The target is a bacterial HIRAN domain-containing protein.

Target sequence: MAVRAQRLIELHHSPVAGFQYHQGETVWSMLQTGMSLDLVREPDNAFDACAVRVDWQGHKLGYVPRTDNVFTCHLLDHGERVSAKILTLQTGNNPWDRIEIALFLAP

Starting minibinder sequence: QSEEEREAKRALSTAMNQLLRGEKVELPEEYIDLFVDIIKGWFELGGKTLTALAIKALGSVFPKKAEELAKELGLSKEEVEEIVKEVQ

Predicted complex (target, then binder):
Amino acid sequence: MAVRAQRLIELHHSPVAGFQYHQGETVWSMLQTGMSLDLVREPDNAFDACAVRVDWQGHKLGYVPRTDNVFTCHLLDHGERVSAKILTLQTGNNPWDRIEIALFLAP
Amino acid sequence: QSEEEREAKRALSTAMNQLLRGEKVELPEEYIDLFVDIIKGWFELGGKTLTALAIKALGSVFPKKAEELAKELGLSKEEVEEIVKEVQ
Repeated sequence: MAVRAQRLIELHHSPVAGFQYHQGETVWSMLQTGMSLDLVREPDNAFDACAVRVDWQGHKLGYVPRTDNVFTCHLLDHGERVSAKILTLQTGNNPWDRIEIALFLAP
Repeated sequence: QSEEEREAKRALSTAMNQLLRGEKVELPEEYIDLFVDIIKGWFELGGKTLTALAIKALGSVFPKKAEELAKELGLSKEEVEEIVKEVQ
């Protein structure tokens, strides 16, 4: 009997807020499209109680933007399995265009 | 997936965020059939919490369409409300 792949629901695409201010540039050469990212809740974040941090292998890349983070925050706090993958990586002068991620729910 | 489907998914995500913040929910009427199809797909894949949030958000703008969709999926109004309440 073949092992069945986990079903994933693609939610939407998102930039990573603050990418230029964290470890993204340090690990840039190691990042590739399709790589898995961890979404980590920061409920004690002084600026946003709904903060959802984006990590790559323990390296902080930034956050799910505040405009898009509330339902993700609530899903994670409810114990739902929400994850992300790198969708695009772009070199250029605009740091906000560096990385785009796709969010997934494993029901 | 088409560019329209991506736009509709983003609009639904935004609407669910607005709902949870207690803000006015906005959904473009031009994508109403896409919203229905996306929500059905989420339900079929087992995303019951996501489905309930999306139905509640849809219902704040298109109440008859949301009622029809919930009925089609076998979700009572009470079930949708209970699931949304547990997430909040």

Every structure and binding effect described here, however plausible, is a prediction and has not been measured.

## Variant 1: R10K, S13A

Both substitutions lie in binder helix 1. R10 forms a salt bridge with target D68 and a hydrogen bond to the backbone of target H13. S13 rests against target H12 and F71 and hydrogen-bonds to H12.

Computed binding goes up, and this variant becomes the baseline. K10 keeps the salt bridge and A13 keeps the packing, while the hydrogen bonds to H13 and H12 disappear. Those bonds therefore seem dispensable. Alanine may suit a helical position facing aromatic rings, though neither substitution is tested alone.

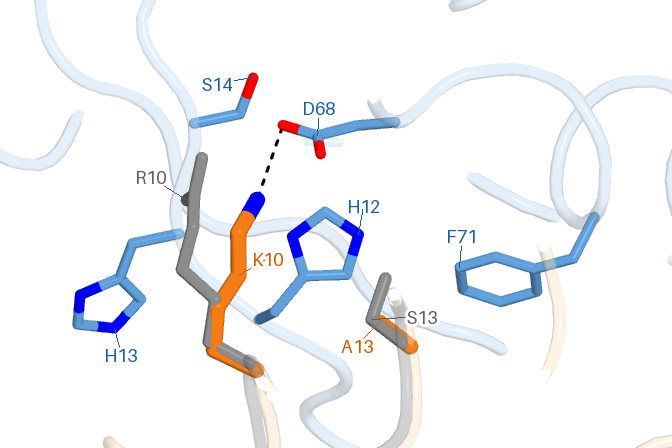
Binder R10K and S13A beside target H12, H13, S14, D68 and F71, with old side chains gray, new ones orange and target residues blue. Dashes in these pictures mark polar contacts in a single prediction; the description keeps to bonds found in a majority of the models.

## Variant 2: N17Q, R21H, Q88R

In helix 1, N17 hydrogen-bonds to the backbone of target T67, V70 and F71 and touches D68. R21 bonds to the backbone of target R66 and lies against V70. At the binder's C-terminus, Q88 grazes target H74.

The combination is expected to hurt badly. Q17 bonds to the backbone of target R66, T67, N69 and V70, losing F71. H21 still touches V70 but loses its hydrogen bond, and R88 remains peripheral. This stretch of target backbone may need the particular reach of asparagine and arginine.

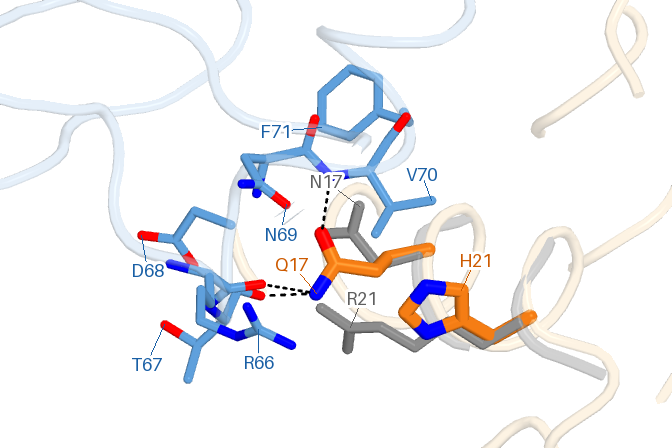
Binder N17Q and R21H with target R66 through F71.

## Variant 3: Q1S

Q1, at the binder's N-terminus, only brushes target E10 and H13.

Computed binding is essentially unchanged, so the baseline stays. S1 makes no lasting contact, and binder N17 gains some packing against target V70. The original glutamine probably contributes little.

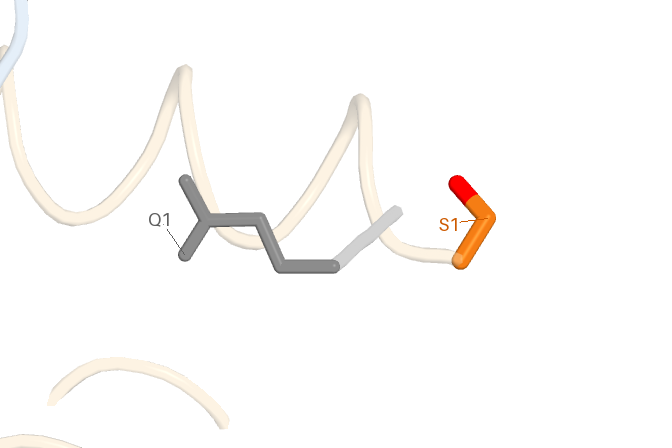
Binder Q1S, with the old binder overlaid on the new pose and no target residue near enough to show.

## Variant 4: V80I

V80 sits in binder helix 5 and has no persistent contact with the target.

This substitution is expected to hurt and is not kept. I80 does not engage the target either, so the contacts offer no explanation.

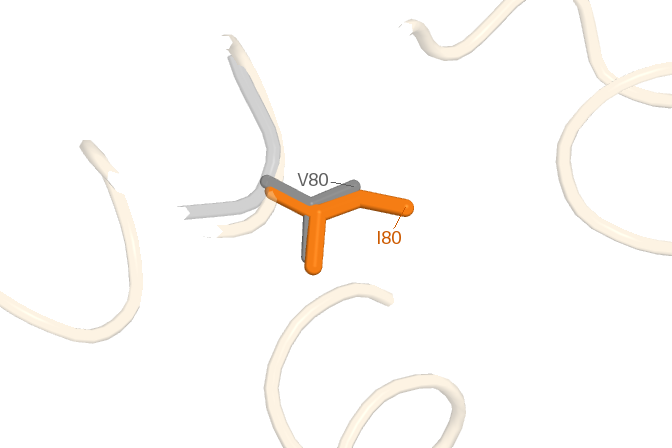
Binder V80I, with no target residue close enough to draw.

## Variant 5: R21F, L45Y

R21 contacts the backbone of target R66 and the side chain of V70. L45, in binder helix 2, leans on target I9 and forms a hydrogen bond to R7 through its own backbone.

Computed binding goes down sharply, and the complex can no longer be modelled reliably. Phenylalanine cannot supply the arginine's hydrogen bond, and tyrosine may be too large beside target I9. Either could account for the loss.

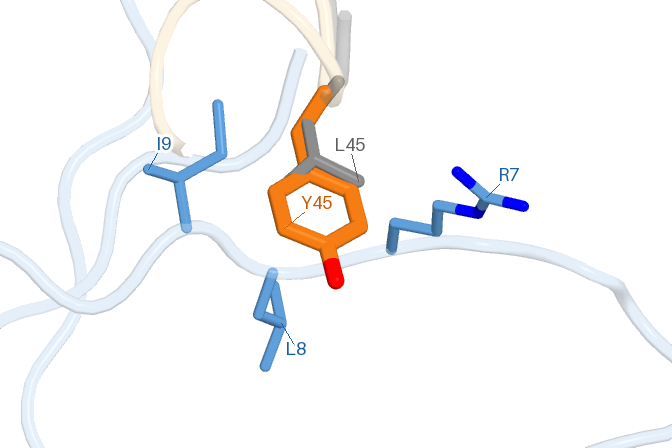
Binder L45Y near target R7, L8 and I9.

## Variant 6: N17F, L53Y

N17 bonds to the target backbone at T67, V70 and F71. L53, in binder helix 3, makes only glancing contact with target L75.

Together the substitutions are expected to hurt severely, and no dependable binding arrangement emerges. A phenyl ring at position 17 removes the amide's hydrogen bonds and probably crowds the target backbone. The separate effect of Y53 is unknown.

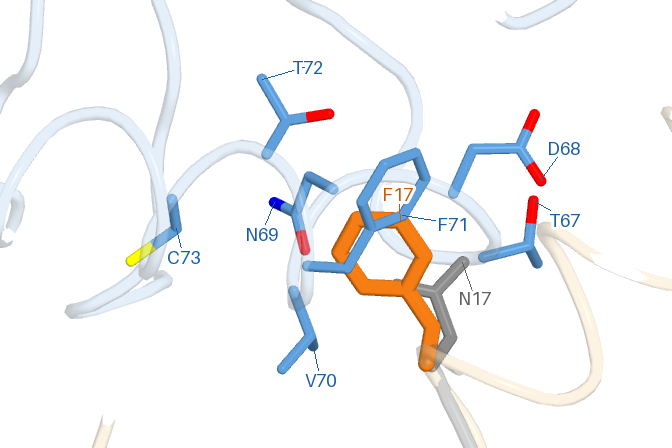
Binder N17F, overlaid on the earlier design's pose, with target T67 through C73.

## Variant 7: N17E, L20T

Besides its backbone bonds, N17 touches target D68. One helical turn away, L20 nestles against target V70, F71 and H74.

Computed binding goes far down, leaving the binder's placement uncertain. Glutamate has no side-chain hydrogen-bond donor and would put a negative charge near target D68. The smaller, more polar threonine would likely cover the hydrophobic patch less well than leucine.

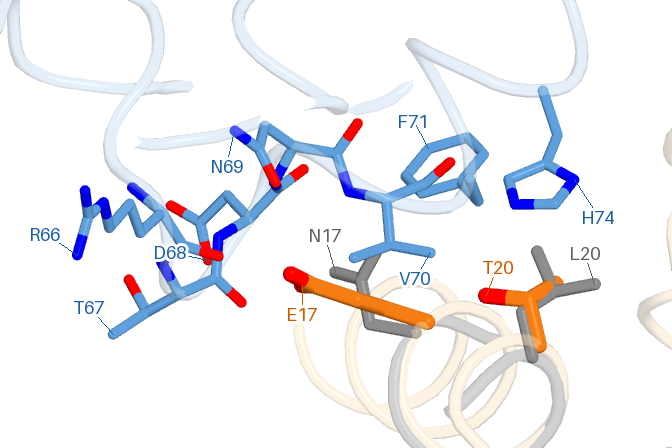
Binder N17E and L20T, superposed on the earlier pose, with target R66 through F71 and H74.

## Variant 8: R6Q, K9M, M16F

Along binder helix 1, R6 lies against target H13, K9 skims target E10, L11 and H12, and M16 touches target F71.

The set is expected to hurt, and the baseline holds. Q6 bonds to the backbone of target L11 and H13 and touches H12 and H13. M9 meets target L11 and H12, F16 stays on F71, and binder N17 adds contacts with target R66 and V70.

These richer contacts do not explain the decline. Removing positive charges or stiffening the side chain at position 16 may cost more than they return.

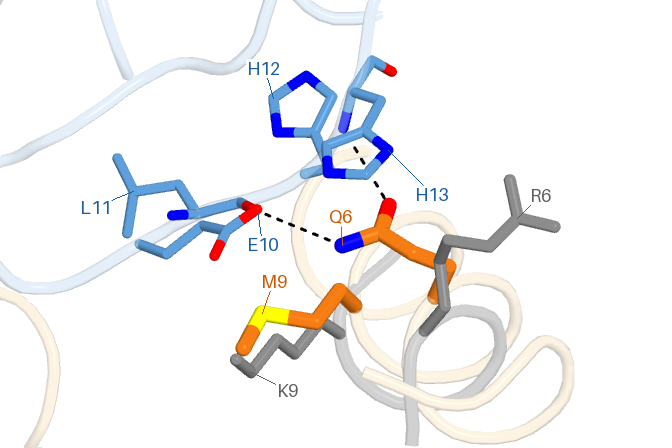
Binder R6Q and K9M alongside target E10, L11, H12 and H13.

## Variant 9: L20F, L50K, L53Y

L20 covers target V70, F71 and H74. In binder helix 3, L50 fits against target L11, F71 and L105, while L53 just reaches target L75.

Computed binding goes down steeply, with no trustworthy model of the complex. Lysine at position 50 would bring a charge into a hydrophobic patch, a plausible cause. The larger rings at positions 20 and 53 may also fit poorly.

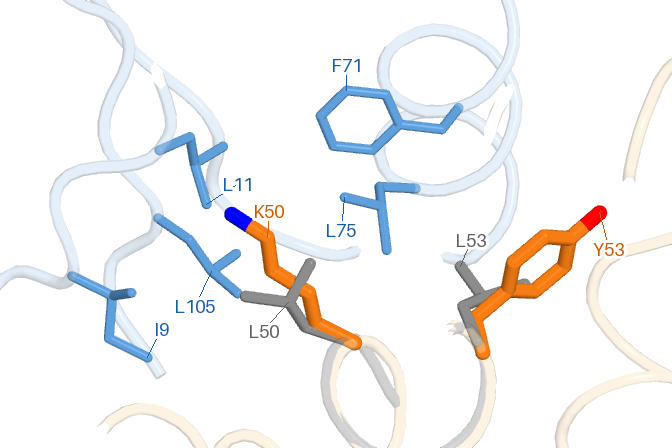
Binder L50K and L53Y, placed on the earlier pose, with target I9, L11, F71, L75 and L105.

## Variant 10: Y31L, F35Y, G41H

Y31 lies in a binder loop, and F35 and G41 lie in helix 2. None has a stable contact with the target.

These substitutions are expected to help, and all three enter the baseline. The new residues also stay clear of the target. Elsewhere, binder N17 loses its bond to target T67, and binder T49 loses its packing with target L75.

The contacts do not account for the gain. An effect on the binder's own fold is possible, since replacing glycine often stabilizes a helix, but no single substitution can be credited.

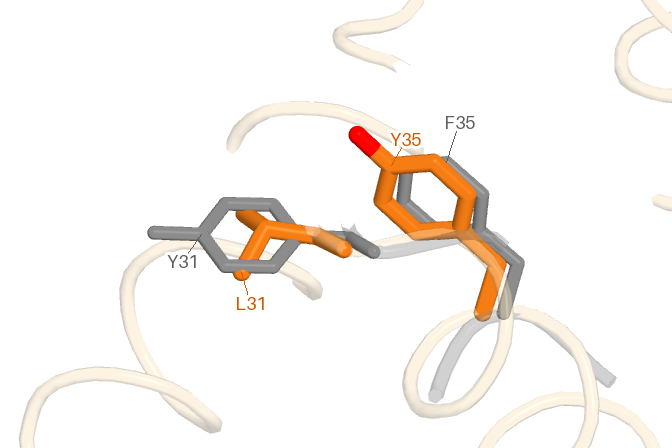
Binder Y31L and F35Y, with no target residue within drawing distance.

## Variant 11: T14D

T14, in binder helix 1, makes marginal contact with target D68.

Computed binding goes up, and D14 is carried forward. It sits close to the like-charged target D68, which would ordinarily be unfavorable, so this contact does not explain the result. One possibility is that D14 helps position binder K10, a helical turn away, for its salt bridge to D68.

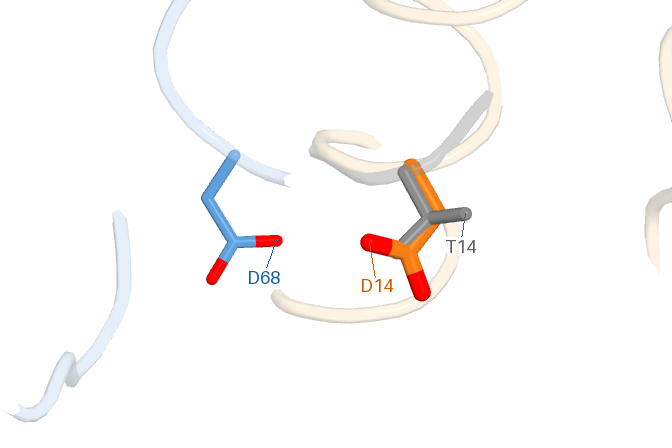
Binder T14D next to target D68.

## Variant 12: V80I

The helix 5 substitution is now made on the updated baseline, where V80 still has no steady hold on the target.

This time computed binding stays about level, and valine is retained. I80 again makes no stable contact. The earlier penalty may depend on the surrounding sequence or reflect variability in the predictions, but neither test favors isoleucine.

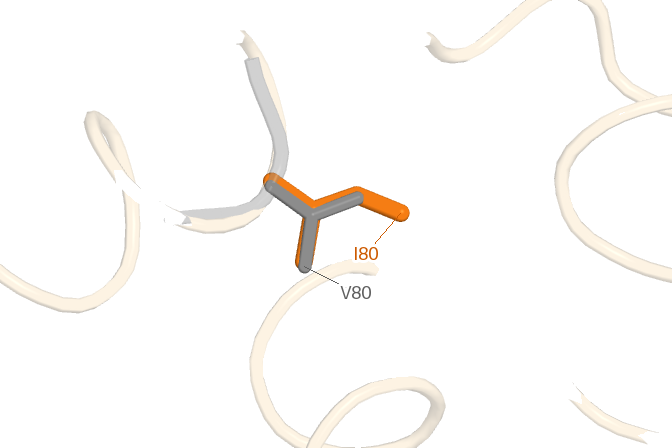
Binder V80I in this variant, with no target residue near enough to display.

## Variant 13: R21W, G46Y

R21 now bonds to the backbone of both target R66 and T67 and touches V70. G46, in the loop after binder helix 2, lightly contacts target P107.

The pair is expected to hurt greatly, and the predicted complex becomes unreliable. Like histidine and phenylalanine, tryptophan probably cannot reproduce arginine's reach to the target backbone, though each ring is tested with other substitutions. Replacing G46 could also strain the binder's loop.

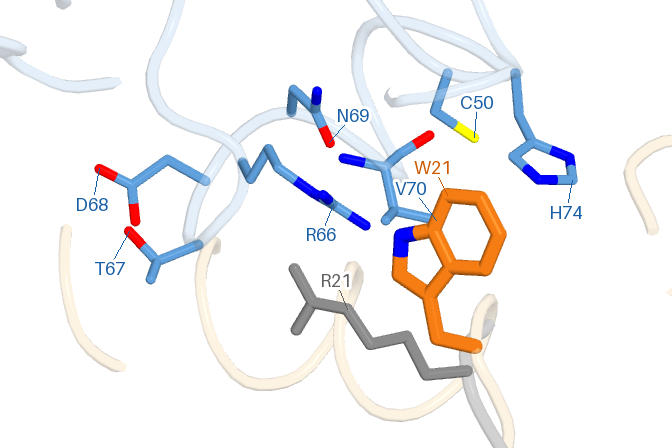
Binder R21W, laid over the earlier pose, with target C50, R66 through V70 and H74.

## Variant 14: A13S, G47D, V84L

A13 sits against target H12 and F71. The binder's loop residue G47 grazes target I9 and P107, and V84 in helix 5 makes no lasting contact.

Computed binding goes down by a wide margin. The binder adopts a different pose, in which D47 touches and hydrogen-bonds to target H74 and H78. S13 keeps only the F71 contact, and L84 remains unengaged.

The starting design holds the original pose with serine at position 13, so A13S alone is an unlikely cause of the shift. A charged side chain replacing the loop glycine is a likelier suspect.

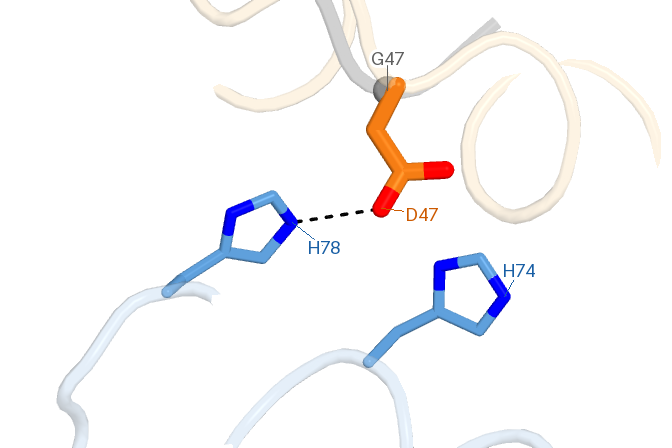
Binder G47D with target H74 and H78, the old binder superposed on the new pose.

## Variant 15: L34V

L34 belongs to binder helix 2 and does not consistently touch the target.

No appreciable effect on binding is expected, and the baseline keeps leucine. V34 is equally uninvolved, suggesting that this position tolerates a smaller hydrophobic residue.

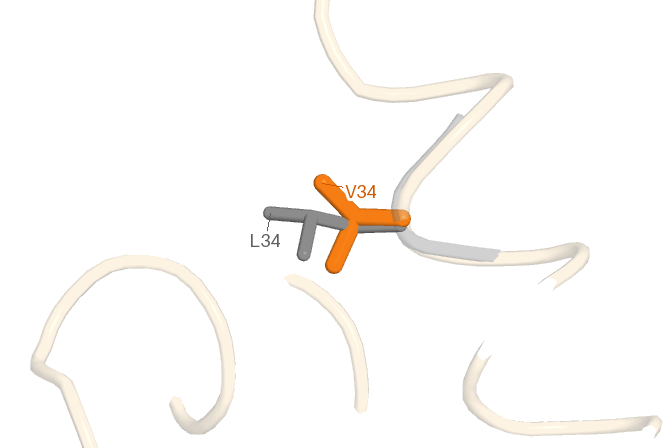
Binder L34V, with no target residue close enough to appear.

## Variant 16: S60E

S60, in binder helix 3, has no regular partner on the target.

Computed binding hardly moves, and serine stays. E60 finds no partner either, so the added charge probably lies too far from the interface to matter.

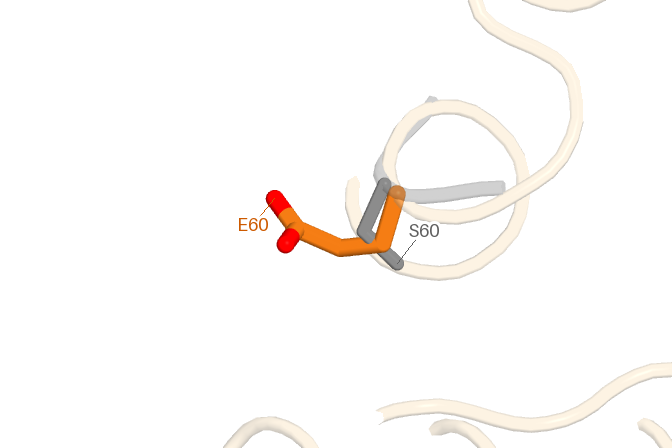
Binder S60E, with no target residue near enough to include.

## What the predictions favor

The best design is variant 11, which carries R10K, S13A, T14D, Y31L, F35Y and G41H. Its computed binding is far above that of the starting design, and its interface is modelled with confidence.

Final sequence: QSEEEREAKKALADAMNQLLRGEKVELPEELIDLYVDIIKHWFELGGKTLTALAIKALGSVFPKKAEELAKELGLSKEEVEEIVKEVQ

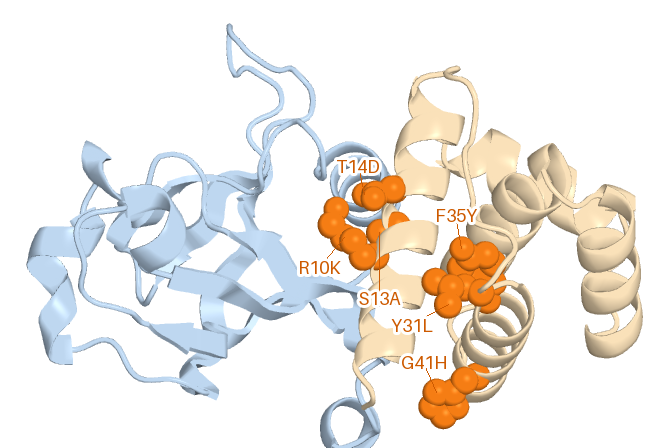
The final complex, with the target pale blue, the binder pale orange and side chains that differ from the start as orange spheres.

Binder helix 1 carries much of the interface. The predictions favor asparagine at position 17, bonding to the backbone of target V70 and F71, and arginine at 21, reaching the backbone of R66 and T67. They also favor lysine at 10 opposite target D68, a small side chain at 13 against target H12 and F71, and, for reasons less clear, aspartate at 14.

The target's hydrophobic surface appears to suit aliphatic side chains: binder M16 and L20 around target F71, binder L45 at target I9, and binder L50 at target L11 and L105. Binder W42 also covers target I9, T49 bonds to target E80, and V87 meets target H74 and H78, although these three binder positions remain untested.

The predictions argue against replacing binder N17, L20 or R21, adding charge at 50, putting aromatic rings at 45 or 53, or substituting the loop glycines 46 and 47. Each warning rests on combined substitutions, so individual blame is uncertain. Extra contacts alone are a poor guide here, and the favored designs preserve the backbone bonds and hydrophobic fit around target V70 and F71.